# Nanobody interface with a Paenibacillus ABM domain-containing protein

The surface that this nanobody covers is formed mostly by the strands of its target, an ABM domain-containing protein from Paenibacillus. It combines hydrophobic side chains with a short acidic loop and both ends of the chain shown.

Target sequence: MFVKMYIYHVNLTRIAEYEKIMERADKLYKRYVNYELFYMESEEDPGKFIEVQTYASEELYEIGHKLINKDPEFMDLYQSFEAVLAPHNKEIHEETLRDH

Starting nanobody (VHH) sequence: QVQLVESGGGLVQAGGSLRLSCAASGRTDGLKILGWFRQAPGKEREIVGAIEWDDGITYYADSVRGRVTISRDYAQNTVYLQMNSLKPEDTAVYYCAAIVTERDDDGGDPERVLYWGQGTQVTVSS

Modelled complex:
């Protein structure tokens, strides 16, 4: 199993917009790769999200994302995603995780 | 260098409760995030929730929100999943997972490694 994980902060007034962006992203990704998407808001820190994407293999991830990155909709989605991040904390913590 | 051992699974009636444990052993000084996943028969493995080891910040999937609590015991390197109001849909093998930052003896960049437990069966009868 190959896992991508992200932790970031979403603008509290734009959570509904964030959720729609995630739905659009999931539809886009699934055109190119079989994966699962999970995102969860922190209980203690409103607006803080963990996003987890699971892939059967790193190779499937790499092949799928080469195609996703060429789709014009991806840039629009990424710009929309950046726009809903918390104004005072736009950092995205990223982890690439391989089974040991 | 990390081993994860789940326990506390079993058979429970709908509406009941179970507490799962995940004990981490070995080189645990780099523990960063621990999570619970589950896999029901014929379904993909899905996340249940996670906890940031240092800060205790927790996250829960919508499917279990309000019914589960994740907590930790620093002294025993153990994470718990308290499950209440169990439903037949919660029937699955539950896996503990840990993200560990490991540093090579050679002074290289830290590496993040994902460890999985063997899983524990939870069966909820109606």

Numbering runs sequentially along each chain and follows no antibody scheme. All structures and outcomes here are computational predictions, and none has been confirmed by experiment. Each candidate makes one substitution in the incumbent, meaning the best design so far.

## The acidic loop and the target's C-terminal end

The first candidate changes T to I at position 58, in the binder's CDR2. The backbone of T58 hydrogen-bonds to target S42, E43 and E44, and its side chain also bonds to target E44. The variant is predicted to leave the binder far less able to bind the target. No reliable pose emerges. Isoleucine keeps threonine's branched shape but has no hydroxyl, which suggests that the polar group matters beside this loop.

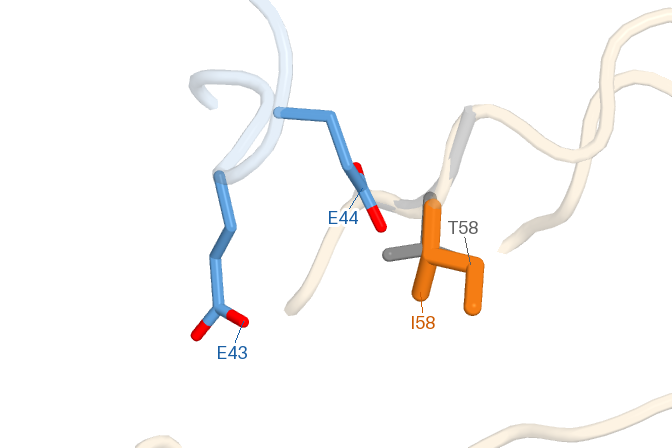
T to I at position 58 near target E43 and E44, with the old side chain in gray, the new one in orange and target residues in blue. Dashes in these pictures mark polar contacts in a single prediction; the text follows the consensus of the predictions, so the two can differ.

In CDR3, Y to R at position 115 replaces a ring that rests against target H100. Here is what the substitution is expected to do: it keeps affinity about the same. Arginine still lies against H100 and adds a hydrogen bond to its backbone, apparently for no net benefit. The starting design remains the incumbent.

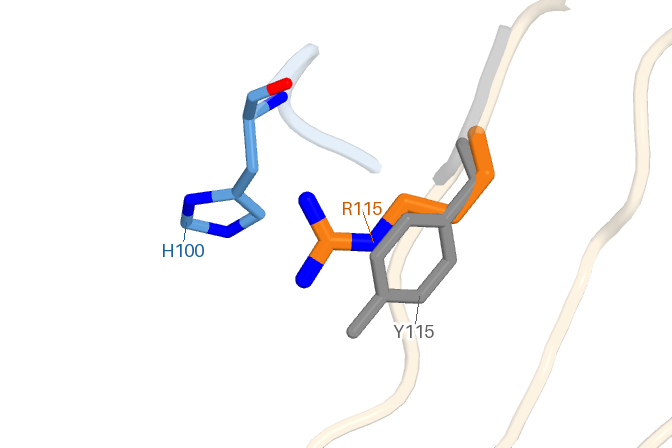
Y to R at position 115, beside target H100.

The neighboring substitution, V to I at position 113, alters another side chain that touches target H100. The variant is modelled as about as good a binder as the incumbent. Isoleucine keeps that contact, and binder Y59 gains one with target E41. There seems to be room for the extra carbon, but no reward for it.

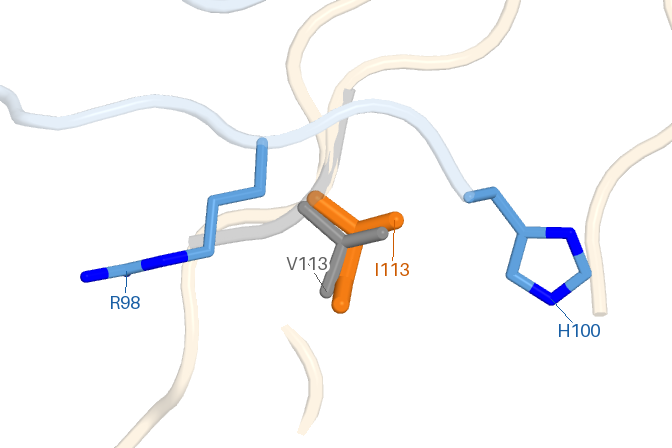
V to I at position 113, with target R98 and H100.

T to A at position 58 shortens the residue that hydrogen-bonds to target S42, E43 and E44. This variant is predicted to be much less able to bind. It cannot be placed on the target with confidence. Since a small side chain fares as poorly as isoleucine, the missing hydroxyl is a likelier cause than crowding.

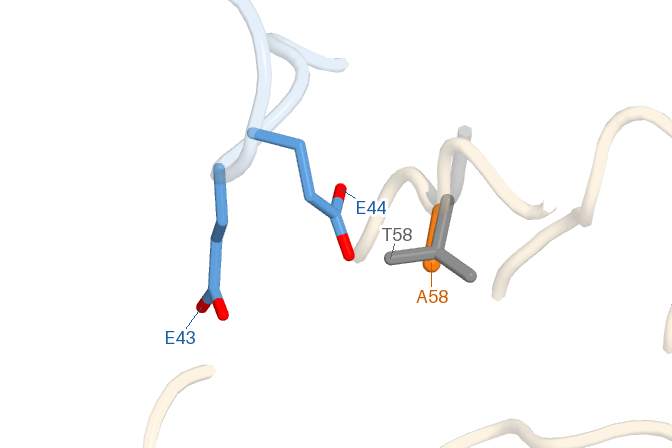
T to A at position 58, with target E43 and E44.

L to M at position 114 changes a CDR3 residue that leans on target V3 and pairs its backbone with those of target R98 and H100. The computed effect is to lower affinity. Methionine keeps all of these contacts, while binder E46, in the framework, loses touch with target F38. The local contacts do not explain the decline.

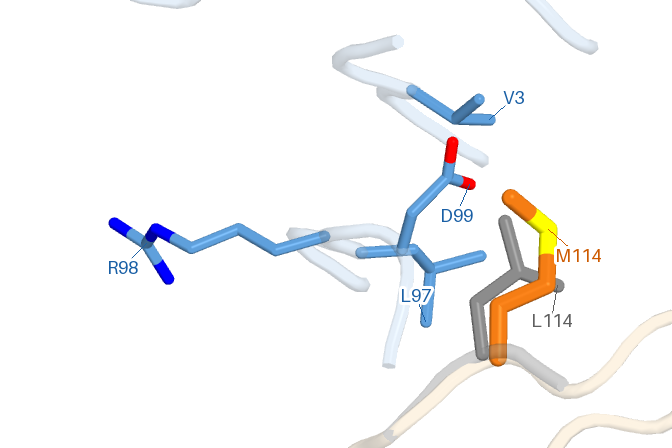
L to M at position 114, among target V3, L97, R98 and D99.

R to H at position 112 replaces a CDR3 arginine that lies across target E95 and L97 and forms a salt bridge with E95. The variant is predicted to be a worse binder than the incumbent. Histidine touches E95 and hydrogen-bonds to it, but the salt bridge and the L97 contact are gone, and binder E46 again leaves target F38. Poorer coverage of the hydrophobic L97 is one plausible cause.

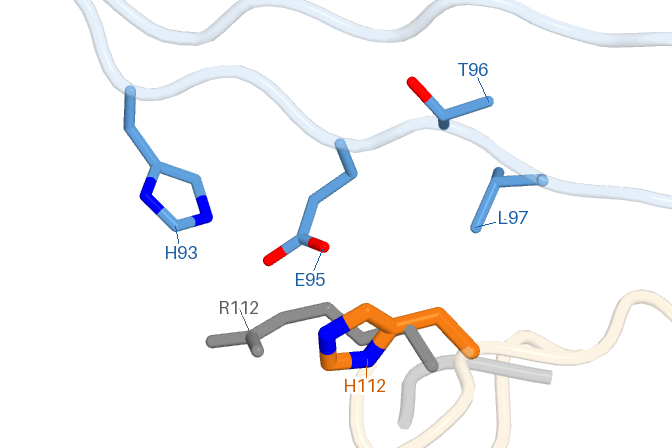
R to H at position 112, with target H93, E95, T96 and L97.

Y to F at position 115 takes the hydroxyl off the ring that meets target H100. The binder is expected to be about as able to bind as before. Phenylalanine stays against H100, which also gains a hydrogen bond with binder Q1. The tyrosine hydroxyl appears dispensable.

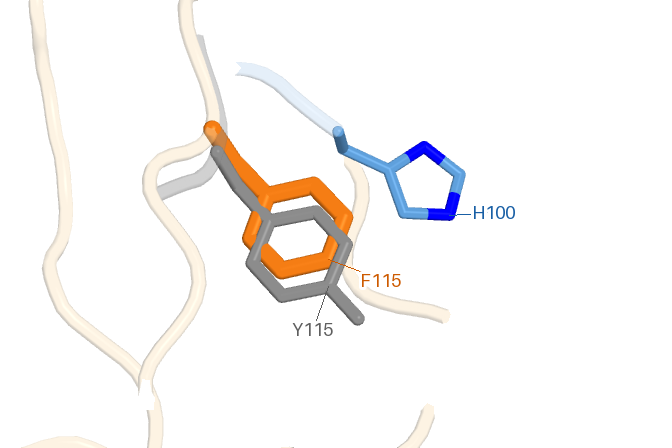
Y to F at position 115, next to target H100.

Y to H at position 115 puts a smaller, more polar ring where tyrosine touches target H100. In the prediction, this leaves affinity essentially unchanged. The contact persists, as it does with arginine and phenylalanine, so quite different side chains seem able to supply it.

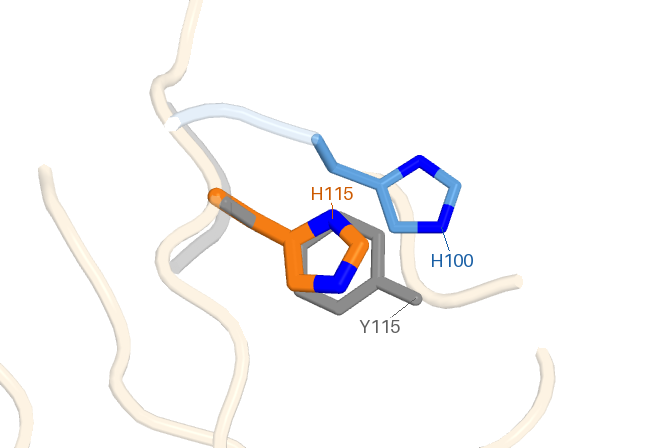
Y to H at position 115, shown with target H100.

## CDR2 and CDR3 along the target's strands

T to Y at position 58 swaps the threonine bonded to target S42, E43 and E44 for a large aromatic residue. The variant is computed to be a far worse binder than the incumbent. It yields no dependable pose. Tyrosine has a hydroxyl too, but holds it much farther from the backbone, so the position probably needs that group at threonine's short reach.

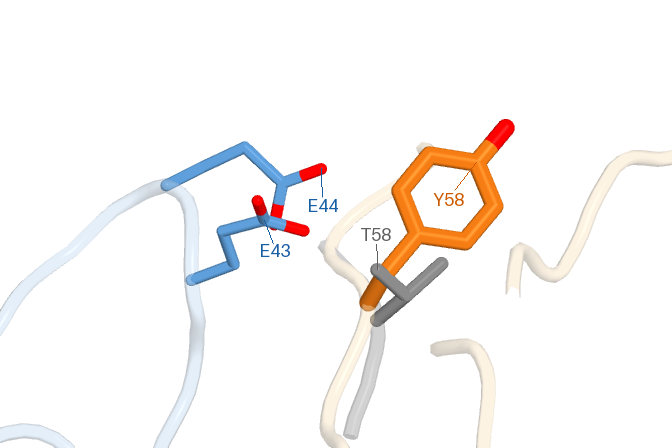
T to Y at position 58, with target E43 and E44.

Y to L at position 59 replaces a CDR2 ring that sits against target M40, S42, F49 and I50. The substitution is predicted to leave the binder far less able to bind. The pose is too uncertain for new contacts to be read. Hydrophobic character alone seems insufficient, perhaps because leucine cannot span the patch that tyrosine covers.

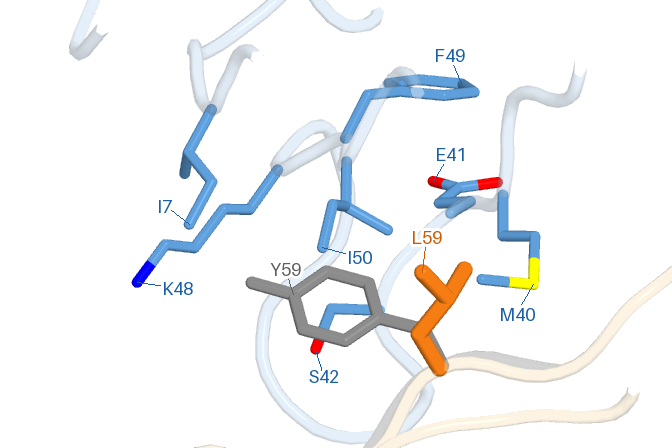
Y to L at position 59, laid onto the earlier design's pose, with target residues including M40, S42, F49 and I50.

R to P at position 112 removes the arginine that contacts target L97 and forms a salt bridge with target E95. The modelled effect is to keep affinity about level. Proline touches both E95 and L97, and binder Q1 gains a hydrogen bond to target H100. Histidine and proline both give up the salt bridge, but only proline keeps L97, which suggests that packing matters more than charge here. The starting design is still the incumbent.

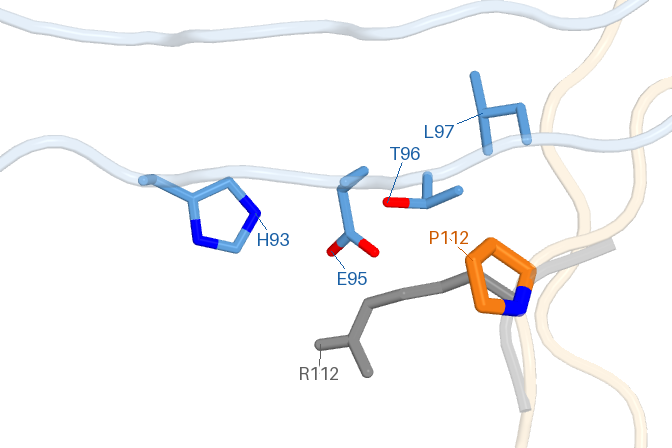
R to P at position 112, with target H93, E95, T96 and L97.

D to S at position 55 changes a CDR2 residue that has no stable contact with the target. The variant is predicted to be a better binder than the incumbent and takes its place, so S55 is carried forward. Serine makes no stable contact either. Elsewhere, binder Q1 touches and hydrogen-bonds to target H100, and binder F37 meets target F38, while binder E44, E46 and Y59 lose contact with target E36, F38 and F49, respectively. Removing a negative charge may suit an acidic target, but no direct contact accounts for the gain.

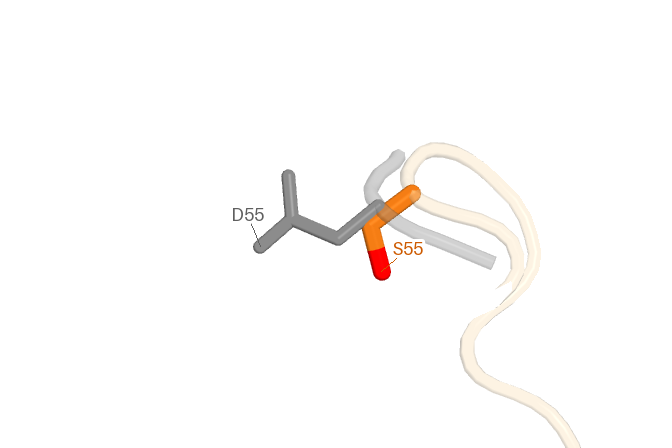
D to S at position 55, with no target residue close enough to be drawn.

## The acidic loop and the hydrophobic strand face

With S55 in place, T to I at position 58 again replaces the threonine bonded to target S42, E43 and E44. The variant is expected to be far less able to bind than the incumbent. This time there is a pose to inspect: isoleucine keeps the backbone bonds to target E43 and E44, but loses the bond to S42 and the side-chain bond to E44. Among other shifts, binder F37 leaves target F38, and binder R45 loses a salt bridge with target E36. Packing gained elsewhere does not compensate, consistent with the hydroxyl helping to seat CDR2.

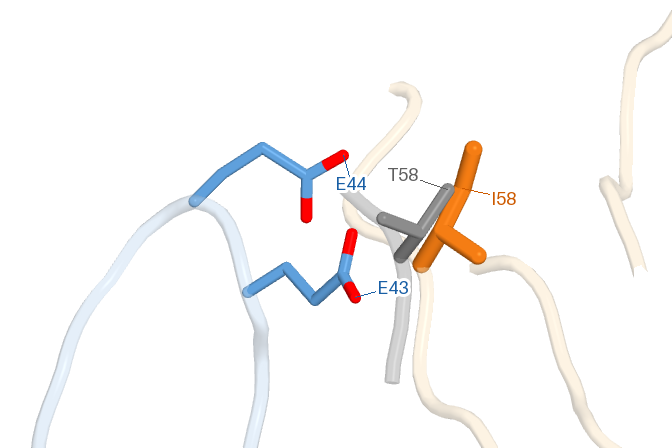
T to I at position 58, shown with target E43 and E44.

T to D at position 58 puts a short, charged side chain into that same hydrogen-bond network. Its predicted effect is to lower affinity sharply. Aspartate keeps backbone bonds to target S42 and E43 and touches target E44, but no longer hydrogen-bonds to it. Its negative charge lies close to both glutamates, so repulsion probably adds to the loss of a hydrogen-bond donor.

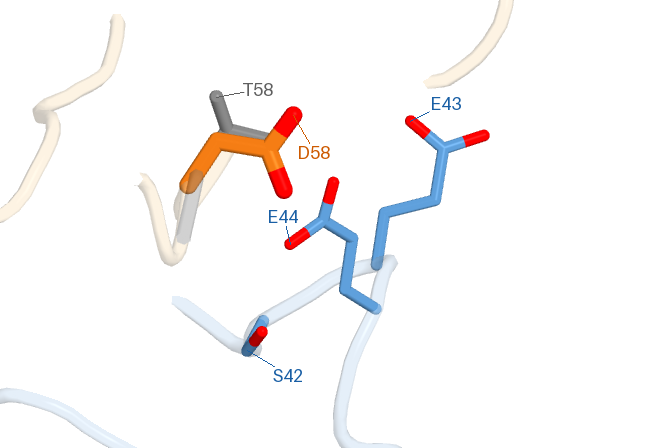
T to D at position 58, with target S42, E43 and E44.

Y to E at position 59 replaces a tyrosine that, in the incumbent, contacts target M40, E41, S42, K48 and I50 and hydrogen-bonds to K48. The variant is modelled as a far worse binder than the incumbent. No trustworthy placement is found. Like leucine, glutamate lacks the broad ring, and its charge is likely to be a poor fit beside target M40 and I50, even with K48 nearby.

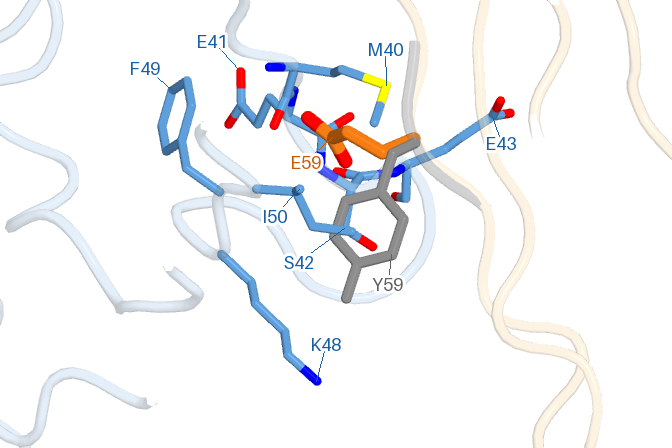
Y to E at position 59, laid onto the earlier design's pose, with target residues including M40, E41, S42, K48 and I50.

I to T at position 99 alters a CDR3 residue that rests on target M5 and L97. The variant is predicted to leave the binder better able to bind, and it becomes the incumbent. Threonine keeps the L97 contact and gives up M5. Binder I33 now reaches target I50 and binder Y59 regains target F49, while binder Y60 loses a backbone hydrogen bond with target E41. The smaller side chain may let other residues settle more closely onto the strands.

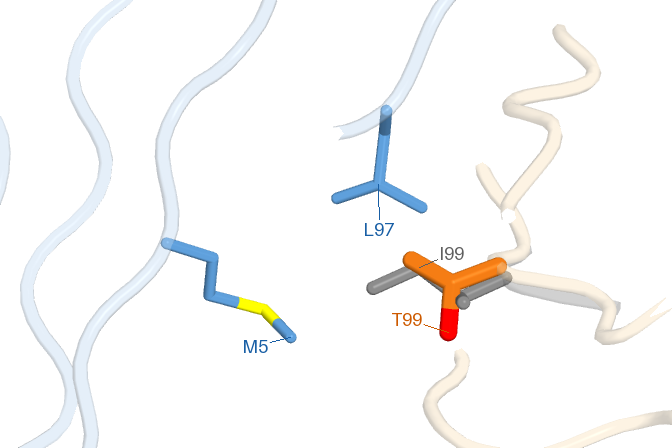
I to T at position 99, with target M5 and L97.

## The whole interface

The best design overall carries D to S at position 55 and I to T at position 99. It is predicted to bind far better than the starting nanobody, and its interface is modelled with confidence.

Final sequence: QVQLVESGGGLVQAGGSLRLSCAASGRTDGLKILGWFRQAPGKEREIVGAIEWDSGITYYADSVRGRVTISRDYAQNTVYLQMNSLKPEDTAVYYCAATVTERDDDGGDPERVLYWGQGTQVTVSS

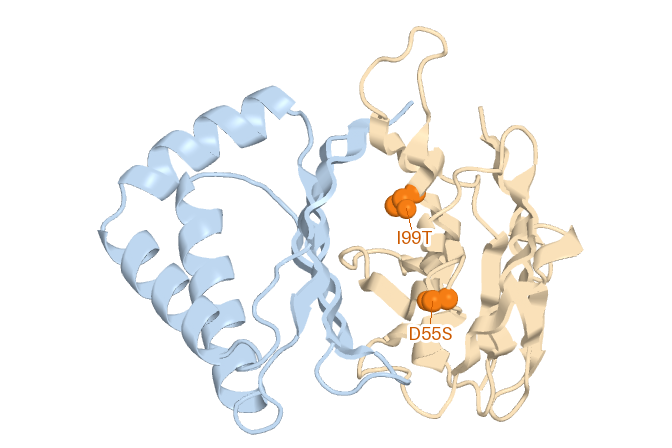
The whole final complex, with the target in pale blue, the binder in pale orange and the side chains that differ from the start as orange spheres.

The predictions favor, above all, a binder that keeps T58 and Y59 in CDR2. Position 58 appears to need a short side chain that can donate a hydrogen bond to target E44 while its backbone bonds along the loop. Position 59 appears to need a broad ring over target M40, F49 and I50. Around this pair, the final model places binder I33 on target M5 and I50 and binder F37 and I47 on target F38. Binder R45, E52 and R65 form salt bridges with target E36, K48 and E43, respectively. No candidate tests these supporting positions.

In CDR3, the predictions favor threonine over isoleucine at 99, leucine over methionine at 114, and a residue at 112 that reaches target L97, as arginine and proline do. Positions 113 and 115, beside target H100, tolerate the substitutions tried without gaining from them. Serine is preferred to aspartate at binder position 55, showing that a residue without a stable target contact can still matter. The changes most clearly to avoid are a nonpolar, bulky or acidic residue at 58 and an aliphatic or acidic replacement for the ring at 59.